Biochemist: The target is a DUF4276 family protein from Bacteroidota, possibly a single domain of it: MGELKCVLLSDGSSDKVLLSVIKWVLDNHFPKQSFDCEYADFSFLRNPPNNGDVSNRIQKAKLLYNFDVVFYHRDAEDRDAGVLAQRTQEIQHQTPPEYQNCLVCVVPIKMMEAWLLIDEEAIKCAAGNRNYKDKLNLPSVQRLESIPNPKEVLHELLKTVKGPKGKLNVHEAVHLVADYIEDFSPLKNLAAFQAFEKATIECVEAILANKK

The starting antibody Fv, numbered sequentially along each chain, is: VH: EVQLQQSGPELVQPGASVKISCKTSGYTFSQMAMHWVKQSHGKSLEWIGGILPGYDLISYKQSFKDKATLTVDKSSSTAYMELNSLTSEDSAVYYCATNMFAYWGQGTLVTVSA VL: DILLTQSPAILSVSPGERVSFSCRASQSVSNYLHWFQQRINGSPRLLIEYVSKLRSGIPSRFSGSGSGTDFTLTINSVESEDIADYYCQQNNFNSSTFGSGTKLEIK

This is the structural model for those sequences.
Amino acid sequence: MGELKCVLLSDGSSDKVLLSVIKWVLDNHFPKQSFDCEYADFSFLRNPPNNGDVSNRIQKAKLLYNFDVVFYHRDAEDRDAGVLAQRTQEIQHQTPPEYQNCLVCVVPIKMMEAWLLIDEEAIKCAAGNRNYKDKLNLPSVQRLESIPNPKEVLHELLKTVKGPKGKLNVHEAVHLVADYIEDFSPLKNLAAFQAFEKATIECVEAILANKK
Amino acid sequence: EVQLQQSGPELVQPGASVKISCKTSGYTFSQMAMHWVKQSHGKSLEWIGGILPGYDLISYKQSFKDKATLTVDKSSSTAYMELNSLTSEDSAVYYCATNMFAYWGQGTLVTVSA
Amino acid sequence: DILLTQSPAILSVSPGERVSFSCRASQSVSNYLHWFQQRINGSPRLLIEYVSKLRSGIPSRFSGSGSGTDFTLTINSVESEDIADYYCQQNNFNSSTFGSGTKLEIK
């Protein structure tokens, strides 16, 4: 079996942070399969696809990255838990038929920062203070999907670890948190992660079966 | 072209169960939601629930949680809805519909004879 | 639960007339509001998605407008084939909701 090319797309803002989560899921479920995962960066195009234009963004990503699998990210927003299914089917509806076989929707509740609030040491390292002595008060895993603003929680933890005198590029630190997390298995209790993991496994298994 | 073909009409007695099928073609079954909708005679459309086969997600309208059971058979690209403990109020046409209700089956008439 | 109220329940118009269907939501549904047509003995048919986006194959005499809680479907010049029931539908929340419906009759 050859290498599979995966691409991550996101509505609006760049969420390349999810590449770490995607790679972890792929490596855990397909340890003998090689994957090359990239984030689709349209900022260099003369006429980039509009944010939220799922069809155009997927078509452009195919031309630039020639993917076997496309992961499409959209946050569930500050709404009830049923929004996961709604956001997922919106992406599916807007996806051209020729790419439906290789689409995996990634819809974190309420936003993807909730998935980064699982590793105290990764947060300390990302803030540049691995030796920070105090215990961080991370939310319980069971509450991650009910946190109103997980982005704010993560940002405050990073600033706390850095300290009052230090300056921190919070957006770069968030990326580093994802890079430093070695084990995303605590997320397996979250509804949005379970759906993403299930869809990933089924999509990749179907692709591998068709290549035979 | 996307096609949804439902099983034929059902005439059943009160207290019985019925299982309606919705066979699909023309799209990737695991990558598209399937919804079920009730329409009583002369009345509006009422969403029952939906299933996303590739994501293992099932959602029901609260009033149907104890009435309807949604399942799929991926090998035959077929969705099912089972209605239990039927009463005359369950007499209706039942539709299956795809993601965002873009494509609809032809409907299945269920008549519960009092 | 979101309630979608359509008014009037029945519209009777002559061929060629402009007609408008009203849909009011009990709370904002943003732009997640869609319109369906159902002819007698037929299945519902998606006409317009996301307030104003006309589905492929739907005649251009159909259009949609509105935002938030107040939405309108318009047929510029009614034709006999437009005799049907019309429903609005929201899916911004965890459960889809259909409106009460408006029947279009041709006189």
């Amino acid at each position: 079996m050859g290498e599979l090319k995966c691409v991550l797309l996101s509505d609006g803002s760049s969420d390349k942070v999810l590449l770490s989560v995607i790679k972890w899921v792929l490596d855990n479920h397909f340890p003998k399969q090689s994957f090359d995962c990239e984030y689709a960066d349209f900022s260099f195009l003369r006429n980039p696809p509009n944010n939220g234009d799922v069809s155009n963004r997927i078509q452009k990503a195919k031309l630039l990255y020639n993917f076997d699998v496309v992961f499409y990210h959209r946050d569930a927003e500050d709404r009830d838990a049923g929004v996961l299914a709604q956001r997922t089917q919106e992406i599916q509806h807007q996806t051209p038929p020729e790419y439906q076989n290789c689409l995996v929707c990634v819809v974190p509740i309420k936003m993807m920062e909730a998935w980064l609030l699982i590793d105290e040491e990764a947060i300390k390292c990302a803030a540049g203070n691995r030796n920070y002595k105090d215990k961080l008060n991370l939310p319980s895993v069971q509450r991650l999907e009910s946190i109103p603003n997980p982005k704010e929680v993560l940002h405050e933890l990073l600033k706390t670890v850095k300290g009052p005198k230090g300056k921190l590029n919070v957006h770069e630190a968030v990326h580093l948190v994802a890079d430093y997390i070695e084990d995303f298995s605590p997320l397996k209790n979250l509804a949005a992660f379970q759906a993403f993991e299930k869809a990933t496994i089924e999509c990749v298994e179907a692709i591998l079966a068709n290549k035979k | 072209e996307v096609q949804l073909q439902q099983s034929g009409p059902e005439l059943v007695q009160p207290g019985a169960s019925v299982k309606i099928s919705c066979k699909t073609s023309g799209y990737t079954f695991s990558q598209m939601a399937m919804h079920w909708v009730k329409q009583s005679h002369g009345k509006s459309l009422e969403w029952i629930g939906g299933i996303l086969p590739g994501y293992d997600l099932i959602s029901y309208k609260q009033s149907f949680k104890d009435k309807a059971t949604l399942t799929v058979d991926k090998s035959s690209s077929t969705a099912y809805m089972e209605l239990n403990s039927l009463t005359s109020e369950d007499s209706a046409v039942y539709y299956c519909a795809t993601n965002m209700f873009a494509y609809w089956g032809q409907g299945t008439l269920v008549t519960v004879s009092a | 639960d979101i309630l979608l109220t359509q008014s009037p329940a029945i519209l009777s118009v002559s061929p060629g007339e402009r007609v408008s269907f009203s849909c009011r939501a009990s709370q904002s549904v943003s732009n997640y509001l869609h319109w369906f047509q159902q002819r007698i003995n037929g299945s519902p048919r998606l006409l317009i998605e996301y307030v104003s986006k006309l589905r492929s194959g739907i005649p251009s005499r159909f259009s949609g407008s509105g935002s938030g809680t107040d939405f309108t479907l318009t047929i510029n010049s009614v034709e006999s084939e437009d005799i049907a029931d019309y429903y609005c539908q929201q899916n911004n929340f965890n459960s889809s909701t259909f409106g009460s419906g408006t029947k279009l009759e041709i006189k």

Structural biologist: All structures and outcomes here are model predictions, untested by experiment.

Biochemist: The first trial changes VL asparagine 94 to aspartate and VL serine 96 to threonine. What happens?

Structural biologist: A predicted gain, so the pair enters the baseline. VL Asp94 loses contact with target Gly82 and stays against Asp80, despite their like charges. VL Thr96 only grazes target Gln86, whose hydrogen bond passes from the backbone of VL Asn91 to that of VL Phe93. These contacts don't clearly explain the gain.

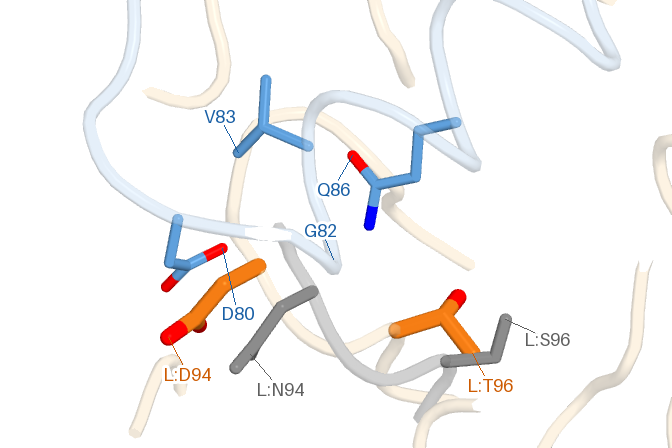
VL asparagine 94 to aspartate and serine 96 to threonine near target Asp80, Gly82 and Gln86, with old side chains gray, new ones orange and target residues blue. Each close-up shows one of several predicted models, with close polar atoms joined by dashes; the text follows the consensus of the predictions, so the two can differ.

Biochemist: What about VH threonine 28 to phenylalanine with VH leucine 57 to aspartate?

Structural biologist: A large predicted loss, with no reliable binding arrangement. VH Thr28 hydrogen-bonds to target Asn101, which phenylalanine's ring cannot do. VH Leu57 rests on target Leu84, Ala85 and Ala195, a nonpolar patch probably ill-suited to a charge. Either substitution could be responsible.

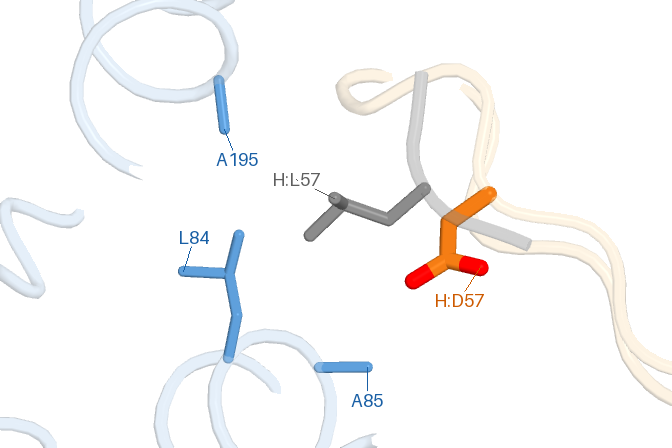
VH leucine 57 to aspartate beside target Leu84, Ala85 and Ala195.

Biochemist: And VH asparagine 99 and methionine 100, each to leucine?

Structural biologist: That is computed to be strongly unfavorable. The antibody shifts, and VH Leu99 holds no stable contact where asparagine touched target Gln89 and hydrogen-bonded to Gln92. VH Leu100 keeps target His93 but trades Gln89 and Glu90 for Pro97 and Gln100.

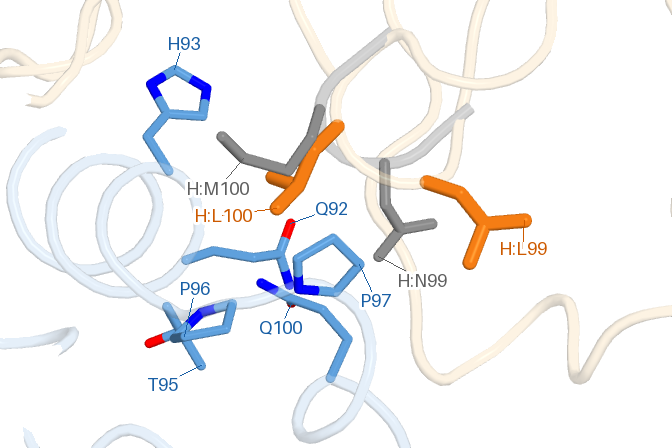
VH asparagine 99 and methionine 100 to leucine near target Gln92, His93, Pro97 and Gln100, with the old binder overlaid on the new pose.

Biochemist: Suppose we change VH methionine 100 to tyrosine and VL aspartate 94 to glutamate?

Structural biologist: The prediction is essentially unchanged, and the baseline stays. VH Tyr100 covers target Gln89, Glu90 and His93, much as methionine does. VL Glu94 touches target Gly82 but still leaves a negative charge near Asp80.

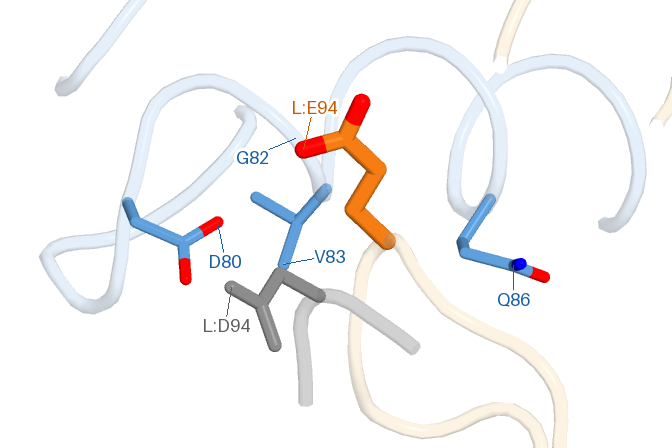
VL aspartate 94 to glutamate near target Asp80 and Gly82.

Biochemist: How do VH glycine 54 to alanine and VL asparagine 92 to arginine fare?

Structural biologist: They are computed to be favorable, and both carry forward. Each original residue only brushed the target. Now VL Arg92 forms a salt bridge with target Asp78 and a backbone hydrogen bond to Arg87, while VH Ala54 bonds backbone to backbone with target Ala199. Either or both may help.

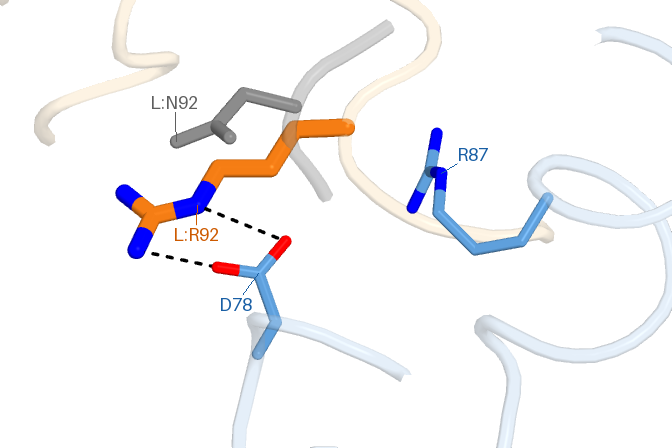
VL asparagine 92 to arginine with target Asp78 and Arg87.

Biochemist: Then VH alanine 54 to histidine with VH leucine 57 to phenylalanine?

Structural biologist: The predicted loss is large, and no dependable complex emerges. VH Ala54 lies close against target Ala199, and VH Leu57 already covers the Leu84 patch, so the rings may crowd this surface.

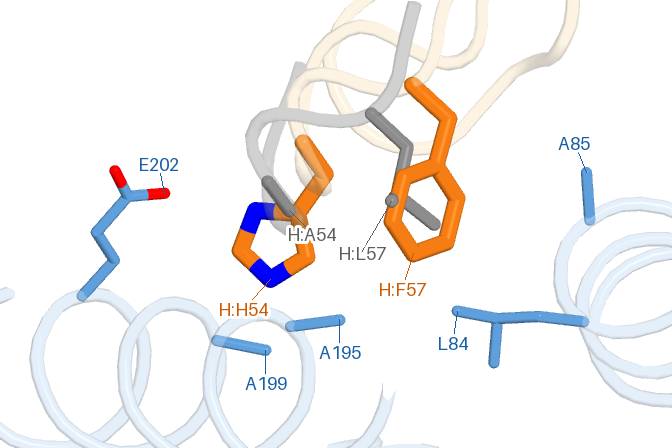
VH alanine 54 to histidine and leucine 57 to phenylalanine near target Leu84, Ala85, Ala195 and Ala199.

Biochemist: What of VH leucine 57 to tyrosine, with VL aspartate 94 back to asparagine?

Structural biologist: A predicted loss. VH Tyr57 keeps target Leu84 and Ala85 but loses Ala195. In the current baseline, VL Asp94 nestles against target Gly82, Val83 and Ala85 and hydrogen-bonds to the backbone of Ala85 and Gln86, whereas asparagine merely touches Gly82. A carboxylate plausibly suits the exposed backbone NH groups at this helix's start.

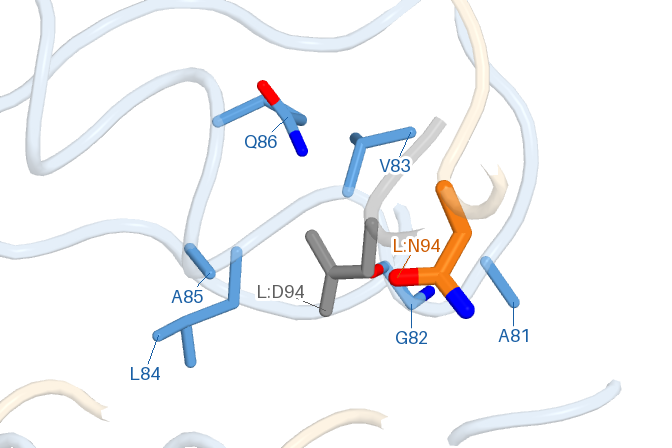
VL aspartate 94 to asparagine beside target Gly82, Val83, Ala85 and Gln86.

Biochemist: And VL asparagine 91 to serine alone?

Structural biologist: This brings a predicted gain and joins the baseline. Serine gives up hydrogen bonds to target Gln86 and Glu90 but keeps the backbone bond to Arg87. VL Phe93 gains contact with target Val83 and a backbone bond to Gln86, so the smaller side chain may let the loop settle better.

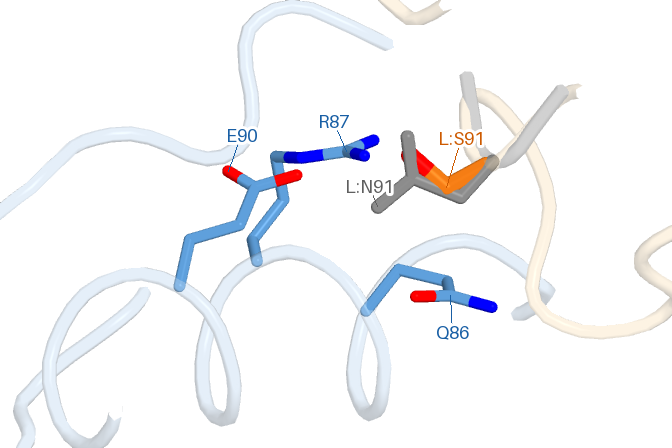
VL asparagine 91 to serine near target Gln86, Arg87 and Glu90.

Biochemist: What does VH glutamine 31 to isoleucine do?

Structural biologist: It is computed to be neutral and isn't kept. A backbone hydrogen bond to target Gln92 gives way to contact with Gln100, apparently an even exchange.

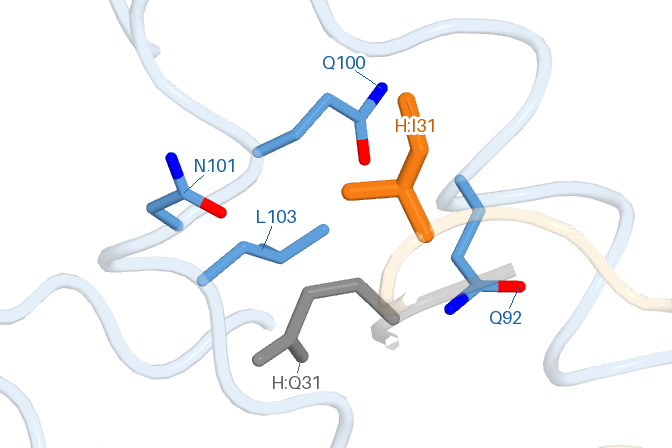
VH glutamine 31 to isoleucine near target Gln92 and Gln100.

Biochemist: And VL tyrosine 32 to phenylalanine?

Structural biologist: No appreciable change is predicted, so tyrosine stays. Both rings lie against target Arg87 and Glu90, suggesting the hydroxyl adds little.

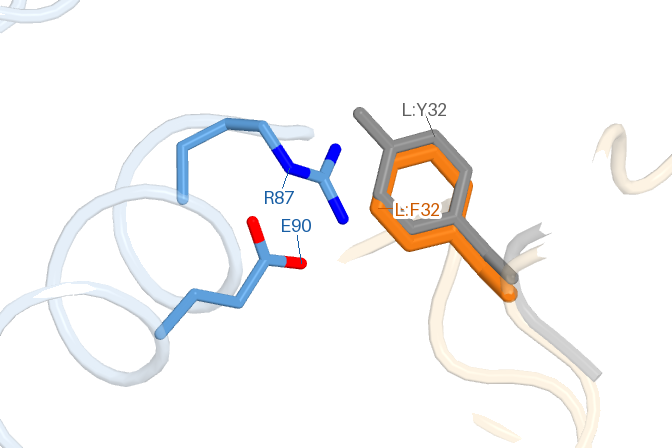
VL tyrosine 32 to phenylalanine against target Arg87 and Glu90.

Biochemist: How about VH glutamine 31 to threonine with VH tyrosine 55 to tryptophan?

Structural biologist: The pair is computed to be very unfavorable, leaving no credible placement. VH Tyr55 fits among target Thr88, Cys105, Ala195 and Ala199 and hydrogen-bonds to the Cys105 backbone. Tryptophan is bulkier and lacks that hydroxyl. Since VH position 31 tolerates isoleucine, tryptophan is the likelier cause, though it isn't tested alone.

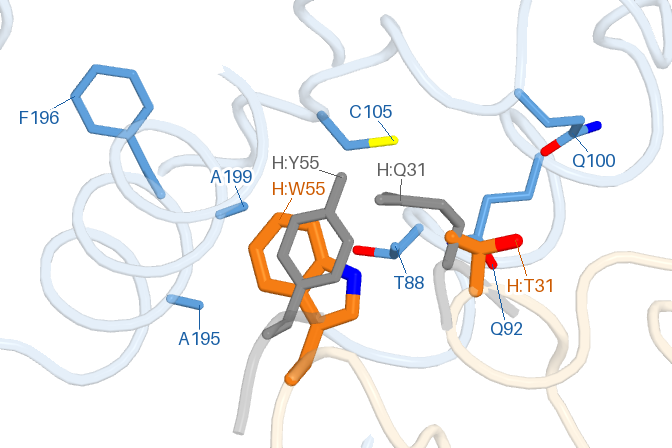
VH tyrosine 55 to tryptophan and glutamine 31 to threonine near target Thr88, Gln92, Cys105, Ala195 and Ala199.

Biochemist: Next, VH threonine 28 to glutamine and VL aspartate 94 to serine?

Structural biologist: A large loss is predicted. VH Gln28 leaves target Gln100 and bonds to the Pro97 backbone. VL Ser94 bonds to target Asp80 but loses aspartate's hold on the backbone from Leu84 to Gln86, and the VL Arg92 salt bridge disappears. That fits a role for the carboxylate without isolating it.

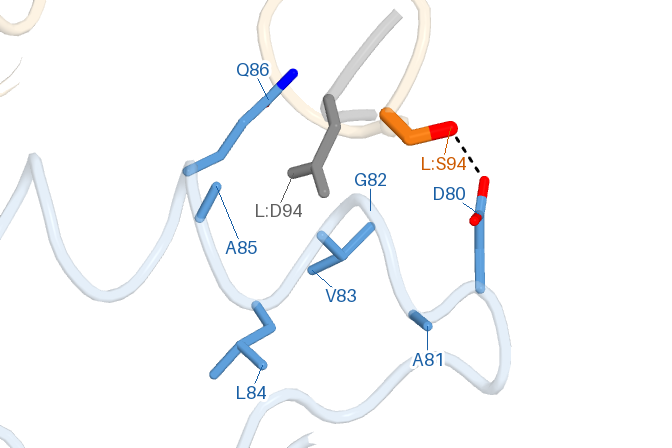
VL aspartate 94 to serine beside target Asp80, Gly82, Leu84, Ala85 and Gln86.

Biochemist: What if VH asparagine 99 to leucine accompanies VL phenylalanine 93 to tyrosine?

Structural biologist: That is computed to be strongly unfavorable. The antibody moves, and VH Leu99 leaves target Gln89, scarcely reaching His93. VL Tyr93 keeps its backbone bond to target Gln86 but loses Val83, and the Asp78 salt bridge breaks. Both trials with VH Leu99 displace the antibody, which casts suspicion on it.

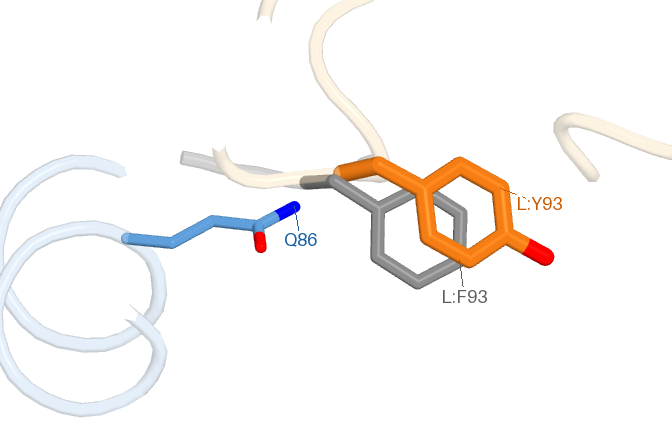
VL phenylalanine 93 to tyrosine near target Gln86, with the old binder overlaid on the new pose.

Biochemist: And VH glutamine 31 to methionine with VL arginine 92 to threonine?

Structural biologist: The result is a large predicted loss. VH Met31 keeps the backbone bond to target Gln92 and adds contact with Glu202 and Cys203. VL Thr92 loses target Asp78 and Arg87, and its loop neighbors lose backbone bonds too, so removing arginine probably does the damage.

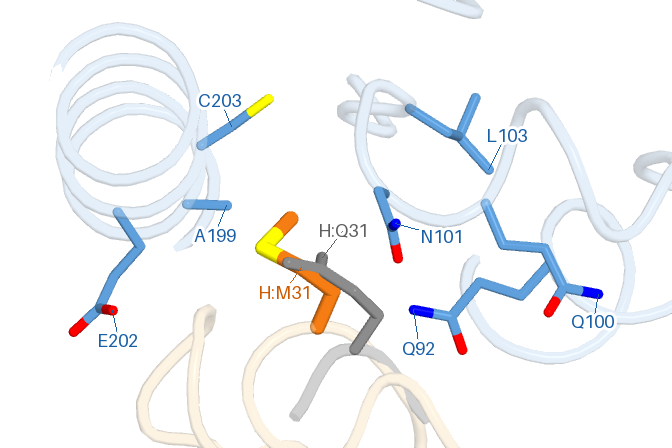
VH glutamine 31 to methionine near target Gln92, Glu202 and Cys203.

Biochemist: Which design is best overall?

Structural biologist: The baseline with VH Ala54 and VL Ser91, Arg92, Asp94 and Thr96, a large predicted gain over the start, with a confidently modelled interface: VH: EVQLQQSGPELVQPGASVKISCKTSGYTFSQMAMHWVKQSHGKSLEWIGGILPAYDLISYKQSFKDKATLTVDKSSSTAYMELNSLTSEDSAVYYCATNMFAYWGQGTLVTVSA VL: DILLTQSPAILSVSPGERVSFSCRASQSVSNYLHWFQQRINGSPRLLIEYVSKLRSGIPSRFSGSGSGTDFTLTINSVESEDIADYYCQQSRFDSTTFGSGTKLEIK

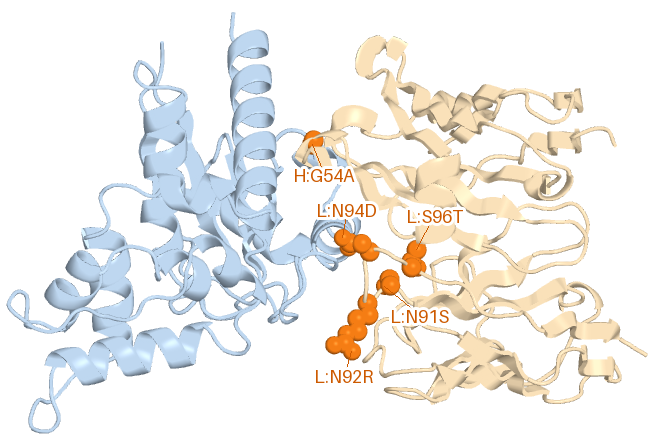
The final complex, with the target pale blue, the binder pale orange and side chains differing from the start as orange spheres.

Biochemist: So what does this target want from a binder?

Structural biologist: The predictions favor a VL CDR3 fitted to the target's Asp78 to Arg87 stretch: a small residue at 91, arginine at 92 for the salt bridge, phenylalanine at 93 against Val83, and aspartate at 94 for the helix backbone. In VH, they favor a small residue at 54, Tyr55 bonded to the target's Cys105 backbone, Leu57 on the nonpolar patch and Asn99 against target Gln89. VH position 31 accepts isoleucine, and VL position 32 accepts phenylalanine.

They argue against larger rings at VH 54, 55 or 57, charge at VH 57, leucine at VH 99, and removing the charges at VL 92 or 94, although each warning comes from paired substitutions.